The target was the ATP synthase F1 complex delta/epsilon subunit N-terminal domain-containing protein from Candidatus Levybacteria.

Target sequence: MKPKLNSRTISVVIKNKDGVVFEGDAKALTSINEKGIFDVLPLHENFVSVVRDFIRIHKANGTSQDIKIGEGVIKVIQNKVNVYVGFRA

Starting nanobody, numbered sequentially along the chain: QVQLQESGGGLVQAGGSLRLSCAASRSLSSNSFMNWYRQPPGMQRELVATIISGDRTFYADSVKGRFTISRDRARNTVYLQMNSLKPEDTGVYYCNARDYDEDSYDAEQYWGQGTQVTVSS

Predicted structure:
């Protein structure tokens, strides 16, 4: 039996040096790293990666929000996703 | 299941242009990404261009200013206009769709079979 919808969310925080750019729950997150486009779903394994260009937040209501970024780093621990953006390497 | 079919590849001289097309067998959700990847000879496949919702586009640094991705939703087709081609653009170009519907949080991915692009000096 698959988990219910509420148990299948990730907690997303996106920050730059000036503060929080986005904070909220999501069904999934999509971005780009050196290997291409990747997704972070609930129960994703722990991981750290570069992100660039955009972050798509897949909302609970079935819509998406696309946030334009430069470069950044994403850190996924359990269902907590922290992204630090605003670097131009 | 969605099938993607690329066309428009071929042999072209450096400095020339090609337009690739990728036709999908049915419509994809409004949240779908359409992407072009390429695989140069002896190398790993790399992302070239992405078109997302609102027809916002993103490009690998190596192709910015020369390549343009676009989409015709009525024809279920995505295009890659490739201008000012260089020998290093040689490779097999693959169309990729990442389709997100409202009941699925894991993208369904579809890949075309690829179309060869060869740029001679």

Nothing was measured in the lab: every structure and outcome below was computed.

## Mutant 1: Y100L

As a result of Y100L, predicted affinity decreased. The binder's Y100, in CDR3, had hydrogen-bonded to target T30 and D39 while lying against D39 and H58. The mutant could not be placed reliably on the target, plausibly because leucine offers neither the ring nor the hydroxyl.

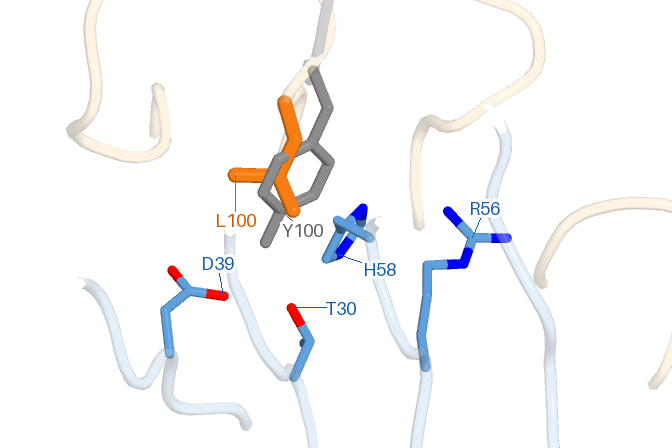
Y100L near target T30, D39, R56 and H58, with the old side chain gray, the new one orange and target residues blue. Throughout, dashed lines are the polar contacts of just the one model drawn; the description keeps to bonds found in a majority of the models.

## Mutant 2: I52E/F58K/D106L

Carrying I52E/F58K/D106L, the modelled complex appeared less stable than the starting one, and its geometry was uncertain. In CDR2, I52 had rested against target F54 and D66, and F58 against D53 and F54. In CDR3, D106 had touched target L41, close to the like-charged D39. Replacing two greasy neighbours of F54 with charges may have outweighed any relief of that repulsion, but the three effects could not be separated.

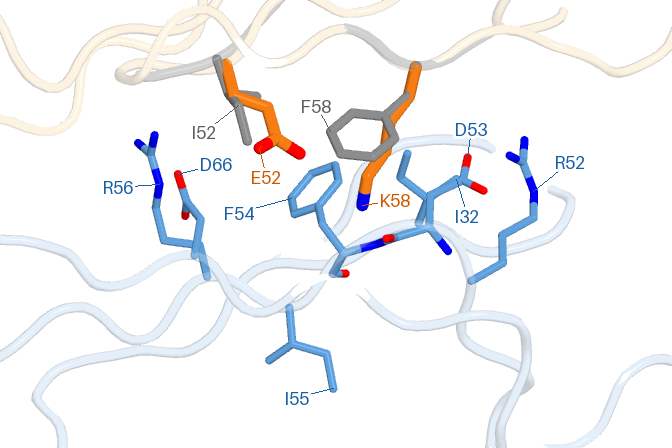
I52E and F58K laid onto the earlier pose, near target D53, F54 and D66.

## Mutant 3: Y100V

With Y100V on the binder, computed affinity fell relative to the starting design. As with leucine, no dependable binding mode emerged. Valine is shorter still and has no polar group for target T30 and D39, so hydrophobicity alone seemed insufficient here.

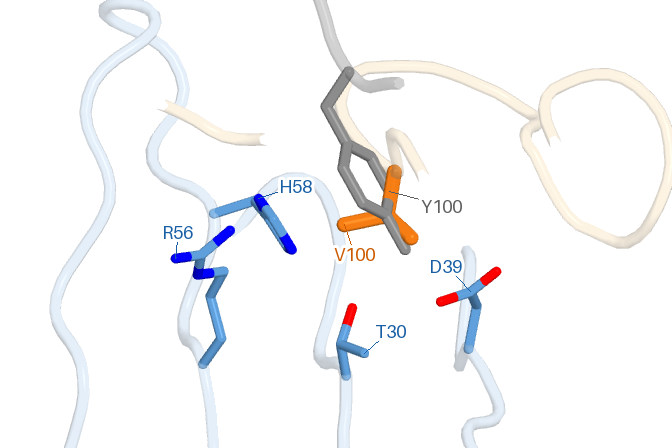
Y100V near target T30, D39, R56 and H58.

## Mutant 4: I52H

Carrying I52H, the binder formed a weaker predicted interaction than the starting design, with no well-defined position on the target. A flat, polar imidazole probably fitted less well than isoleucine against target F54 and D66.

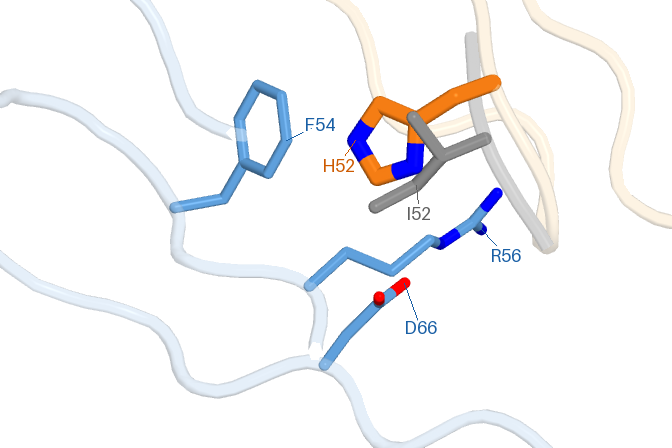
I52H near target F54, R56 and D66.

## Mutant 5: E102P

As a result of E102P, predicted affinity increased, and this became the best design so far. The CDR3 glutamate had only grazed target K27 and G62, and proline kept just the slight contact with G62. The contacts therefore did not explain the gain, though proline may have stiffened the loop in a useful shape.

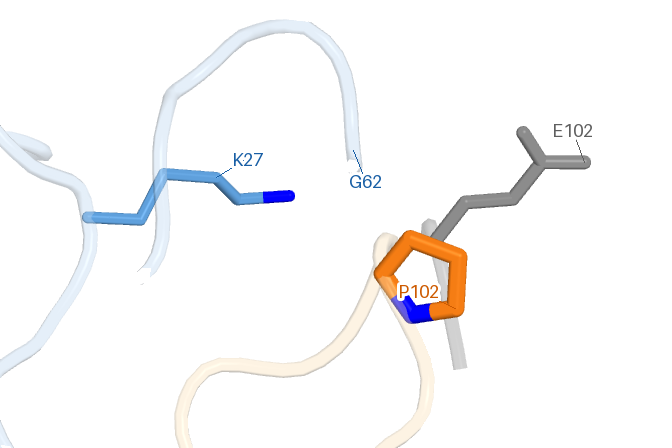
E102P near target K27 and G62.

## Mutant 6: A107P

Carrying A107P, the modelled complex appeared about as stable as the best design so far. Alanine, in CDR3, had brushed target D39, whereas proline sat against it and made a backbone hydrogen bond to target K2. The binder's Y105 also reached target L5. These additions brought no clear benefit, and the substitution was not kept.

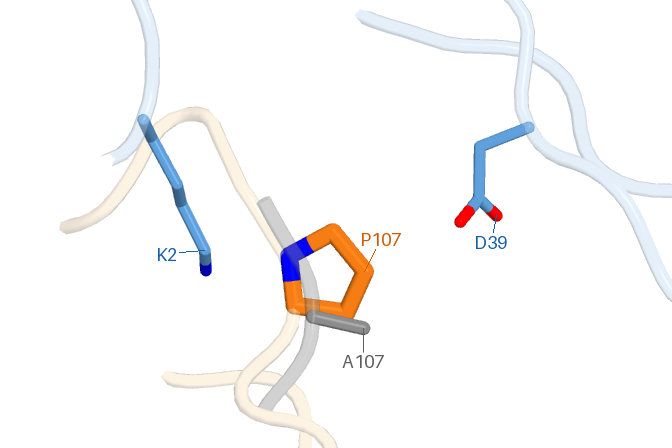
A107P near target K2 and D39.

## Mutant 7: Y105Q

With Y105Q on the binder, computed affinity dropped far below that of the best design so far, and the binding mode became uncertain. This CDR3 tyrosine had lain against target K27 at the start, but after E102P it only skimmed target L41. So slight a contact hardly explained the loss; perhaps the ring supported the loop or covered more surface than that model showed.

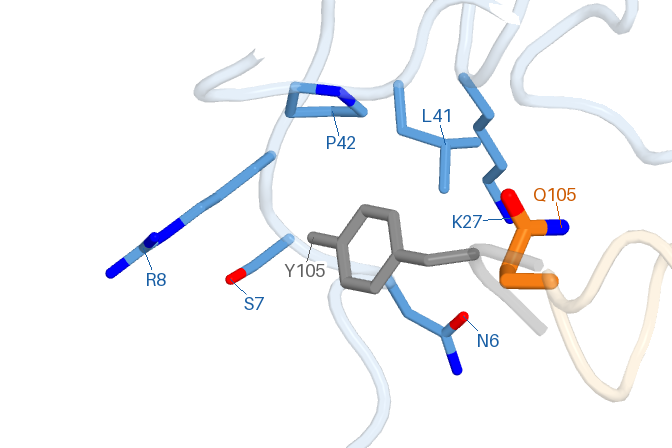
Y105Q near target R8, K27, L41 and P42.

## Mutant 8: I52L/P102D/Y105H

Carrying I52L/P102D/Y105H, the binder formed a far weaker predicted interaction than the best design so far and could not be positioned with confidence. The mutant reshaped the side chain against target F54 and D66, removed the helpful proline near G62, and shrank the ring near L41. Any of the three could have contributed.

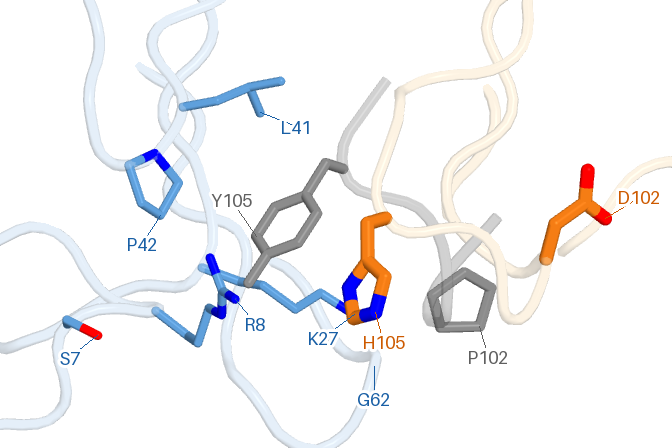
Y105H and P102D near target K27, L41, P42 and G62.

## Mutant 9: D101F

As a result of D101F, predicted affinity increased, and the substitution joined E102P in the best design so far. The CDR3 aspartate had made no steady target contact, and phenylalanine only brushed target K27. Nearby, however, the binder's S104 gained a backbone hydrogen bond to K27, and P102 now made one too. The benefit probably came from how the loop settled against the target.

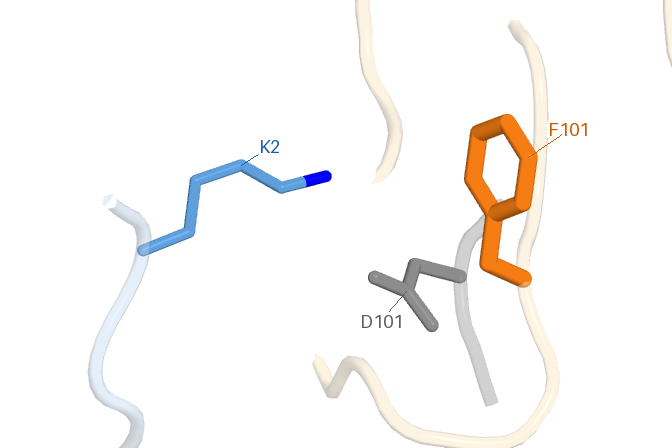
D101F with target K2.

## Mutant 10: N31Y

Carrying N31Y, the modelled complex appeared far less stable than the best design so far and had no reliable arrangement. N31, in CDR1, had made a backbone hydrogen bond to target R56. Such a bond need not depend on the side chain, so the bulky ring may have crowded the site or displaced the loop.

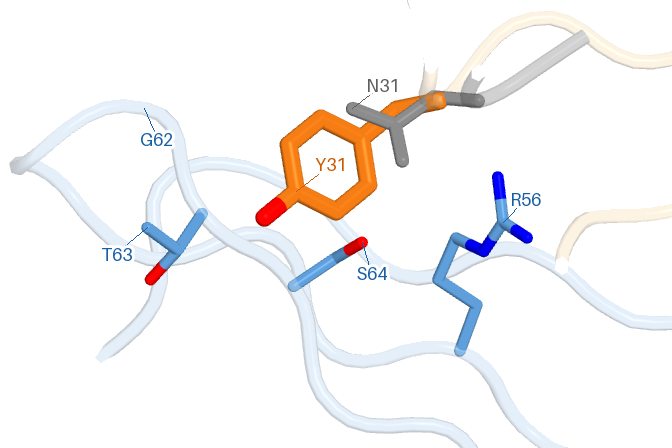
N31Y near target R56, G62, T63 and S64.

## Mutant 11: P102L

With P102L on the binder, computed affinity decreased relative to the best design so far. Leucine still lay against target G62, but the backbone hydrogen bonds to target K27 from both position 102 and S104 disappeared. This suggested that proline mattered for holding the backbone in place.

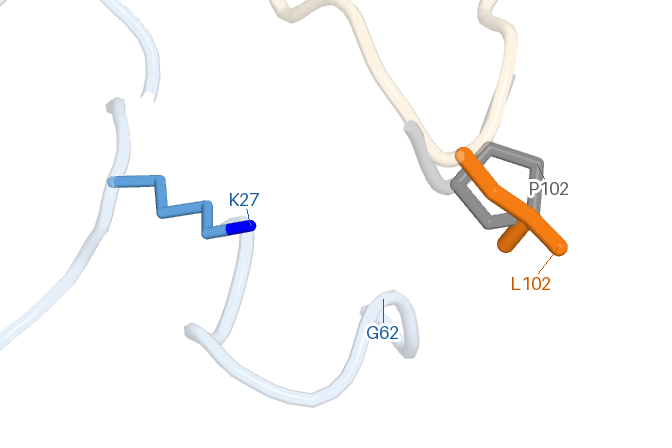
P102L near target K27 and G62.

## Mutant 12: F58P

Carrying F58P, the binder formed a predicted interaction that roughly matched that of the best design so far. Proline kept the contact with target D53 and traded F54 for I32. An aromatic ring was apparently dispensable here, perhaps because one nonpolar contact replaced another. F58 was retained.

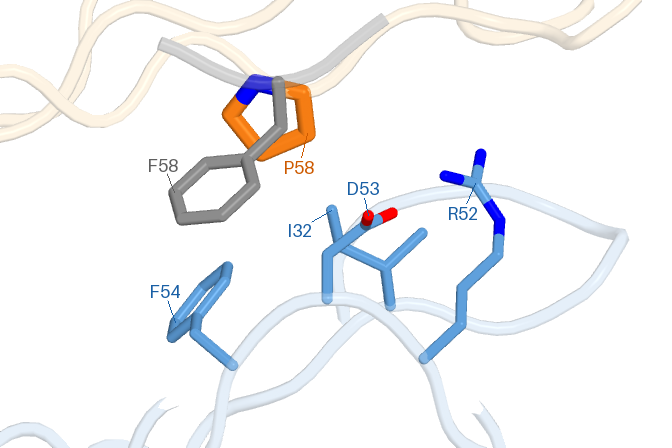
F58P near target I32, R52, D53 and F54.

## Mutant 13: N31E

As a result of N31E, predicted affinity held about level. Glutamate preserved the backbone hydrogen bond to target R56, and added a salt bridge to it and a hydrogen bond to target S64. The site thus accepted a flexible polar side chain, though the cost of shedding water may have cancelled the new bonds. N31 stayed.

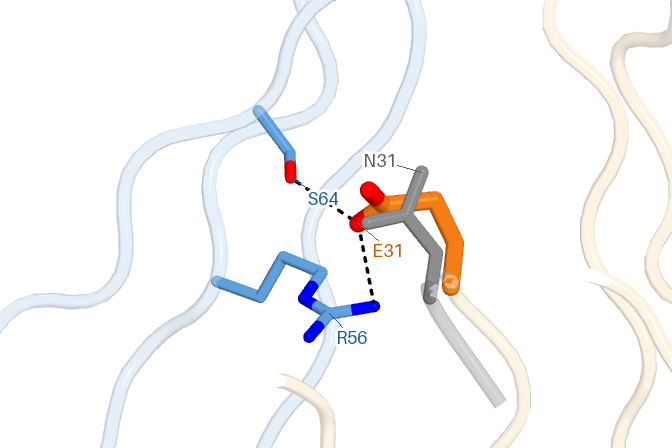
N31E near target R56 and S64.

## Mutant 14: P102D

Carrying P102D alone, the modelled complex appeared less stable than the best design so far. Aspartate only grazed target G62 and lost the backbone hydrogen bond to K27, although the binder's D103 picked one up. Farther away, binder Y37 lost its hydrogen bond to the backbone of target I37, and Y105 lost contact with target P42. Glutamate, leucine and aspartate had all fared worse than proline, consistent with a need for backbone restraint.

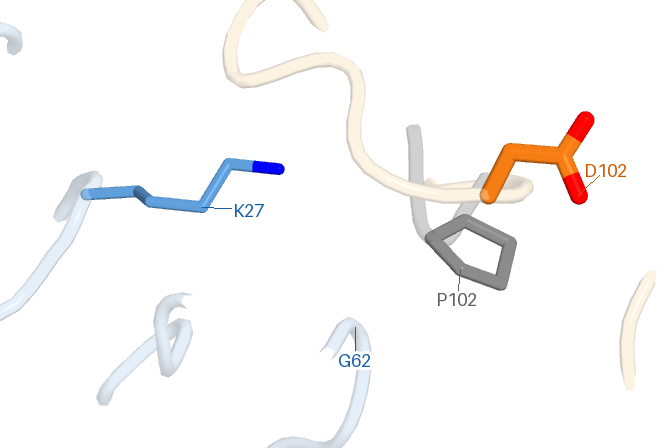
P102D near target K27 and G62.

## Mutant 15: A107P with F101 present

With A107P on the binder, computed affinity increased relative to the best design so far, and the substitution was carried forward. Proline again turned a glancing contact with target D39 into a firm one, this time without the bond to K2. The only sequence difference from the earlier attempt was D101F, so the value of this proline seemed to depend on the rest of the loop.

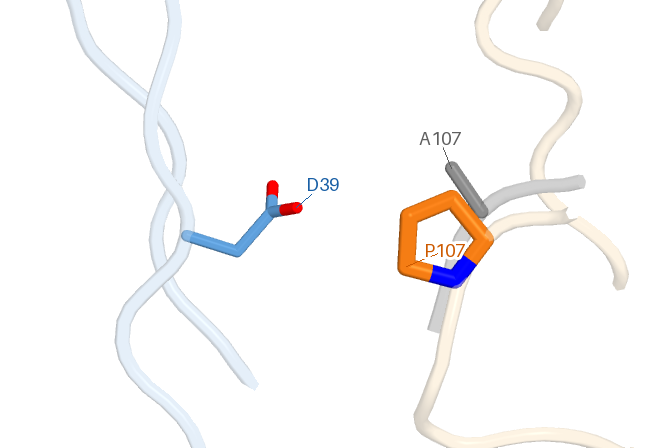
A107P near target D39.

## Mutant 16: L28F/F33I/T57A

Carrying L28F/F33I/T57A, the binder formed a stronger predicted interaction than the best design so far, and all three were kept. Positions 28 and 57 made no steady target contact before or after. In CDR1, F33 had touched target T30, I37, F54 and R56, while isoleucine kept only F54 and R56, and the binder's I52 regained contact with target D66. The smaller side chain may have let the surfaces settle together, but no substitution could be credited individually.

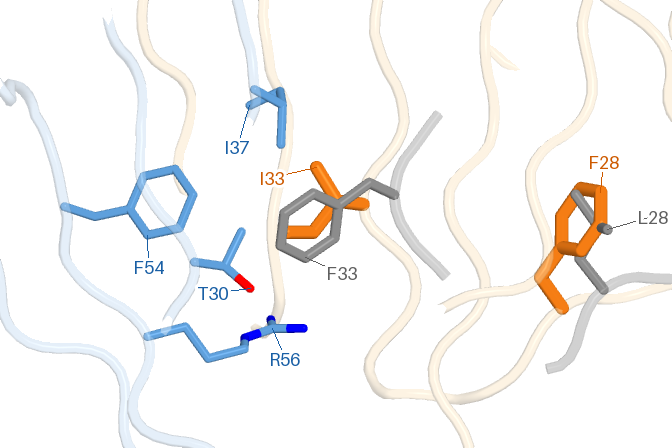
F33I and L28F, with target T30, I37, F54 and R56.

## Mutant 17: D106G

As a result of D106G, predicted affinity was essentially unchanged. Aspartate by now only skimmed target L41, and glycine did the same, so the side chain appeared to contribute little. The substitution was not kept.

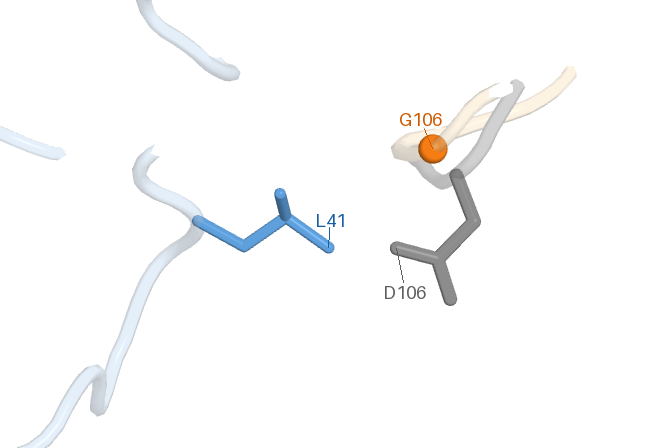
D106G near target L41.

## Mutant 18: N35R/Y59N/R98T

Carrying N35R/Y59N/R98T, the modelled complex appeared far less stable than the best design so far, with no trustworthy binding mode. The binder's N35 and R98 had both lain against target I37, and R98 had formed a salt bridge with D39; Y59 had only brushed target R52 and D53. Losing the salt bridge and crowding I37 with a new arginine were both plausible causes, but neither was tested alone.

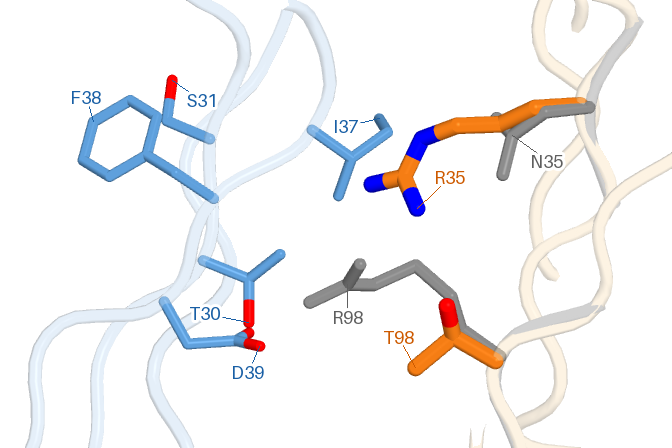
R98T and N35R laid onto the earlier pose, near target T30, I37 and D39.

## The design and its target

The best design overall was mutant 16, carrying L28F/F33I/T57A/D101F/E102P/A107P. Its interface was modelled with confidence, and it was predicted to bind far better than the starting nanobody.

Final sequence: QVQLQESGGGLVQAGGSLRLSCAASRSFSSNSIMNWYRQPPGMQRELVATIISGDRAFYADSVKGRFTISRDRARNTVYLQMNSLKPEDTGVYYCNARDYFPDSYDPEQYWGQGTQVTVSS

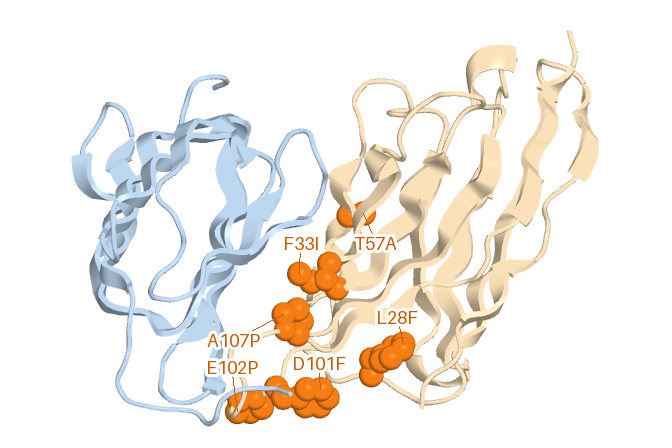
The whole final complex, with the target pale blue, the binder pale orange and side chains that differ from the start as orange spheres.

Around target T30, I37 and D39, the predictions favored tyrosine at binder position 100, combining a ring with hydrogen bonding. They also favored keeping R98 as the counter-charge to D39, with N35 beside it, although those two were only changed together. The framework's Y37 and L47 covered target G36 and its neighbours.

Against target F54, the predictions favored nonpolar side chains: isoleucine at binder position 52, isoleucine or phenylalanine at 33, and phenylalanine or proline at 58. Beside target R56, position 31 accepted asparagine or glutamate, both preserving the backbone hydrogen bond.

In CDR3, they favored F101 and P102, with which the backbone bonded to target K27, followed by P107 against D39. They also favored tyrosine at 105, which finally lay against target P3, K27, L41 and P42 and bonded to the backbone of R8.

The changes to avoid, by these predictions, were aliphatic residues at 100, histidine at 52, a bulky ring at 31, and loss of P102 or Y105. Extra polar bonds did not by themselves improve predicted binding, and the gains that could be traced to single substitutions appeared to come mainly from the shape of CDR3.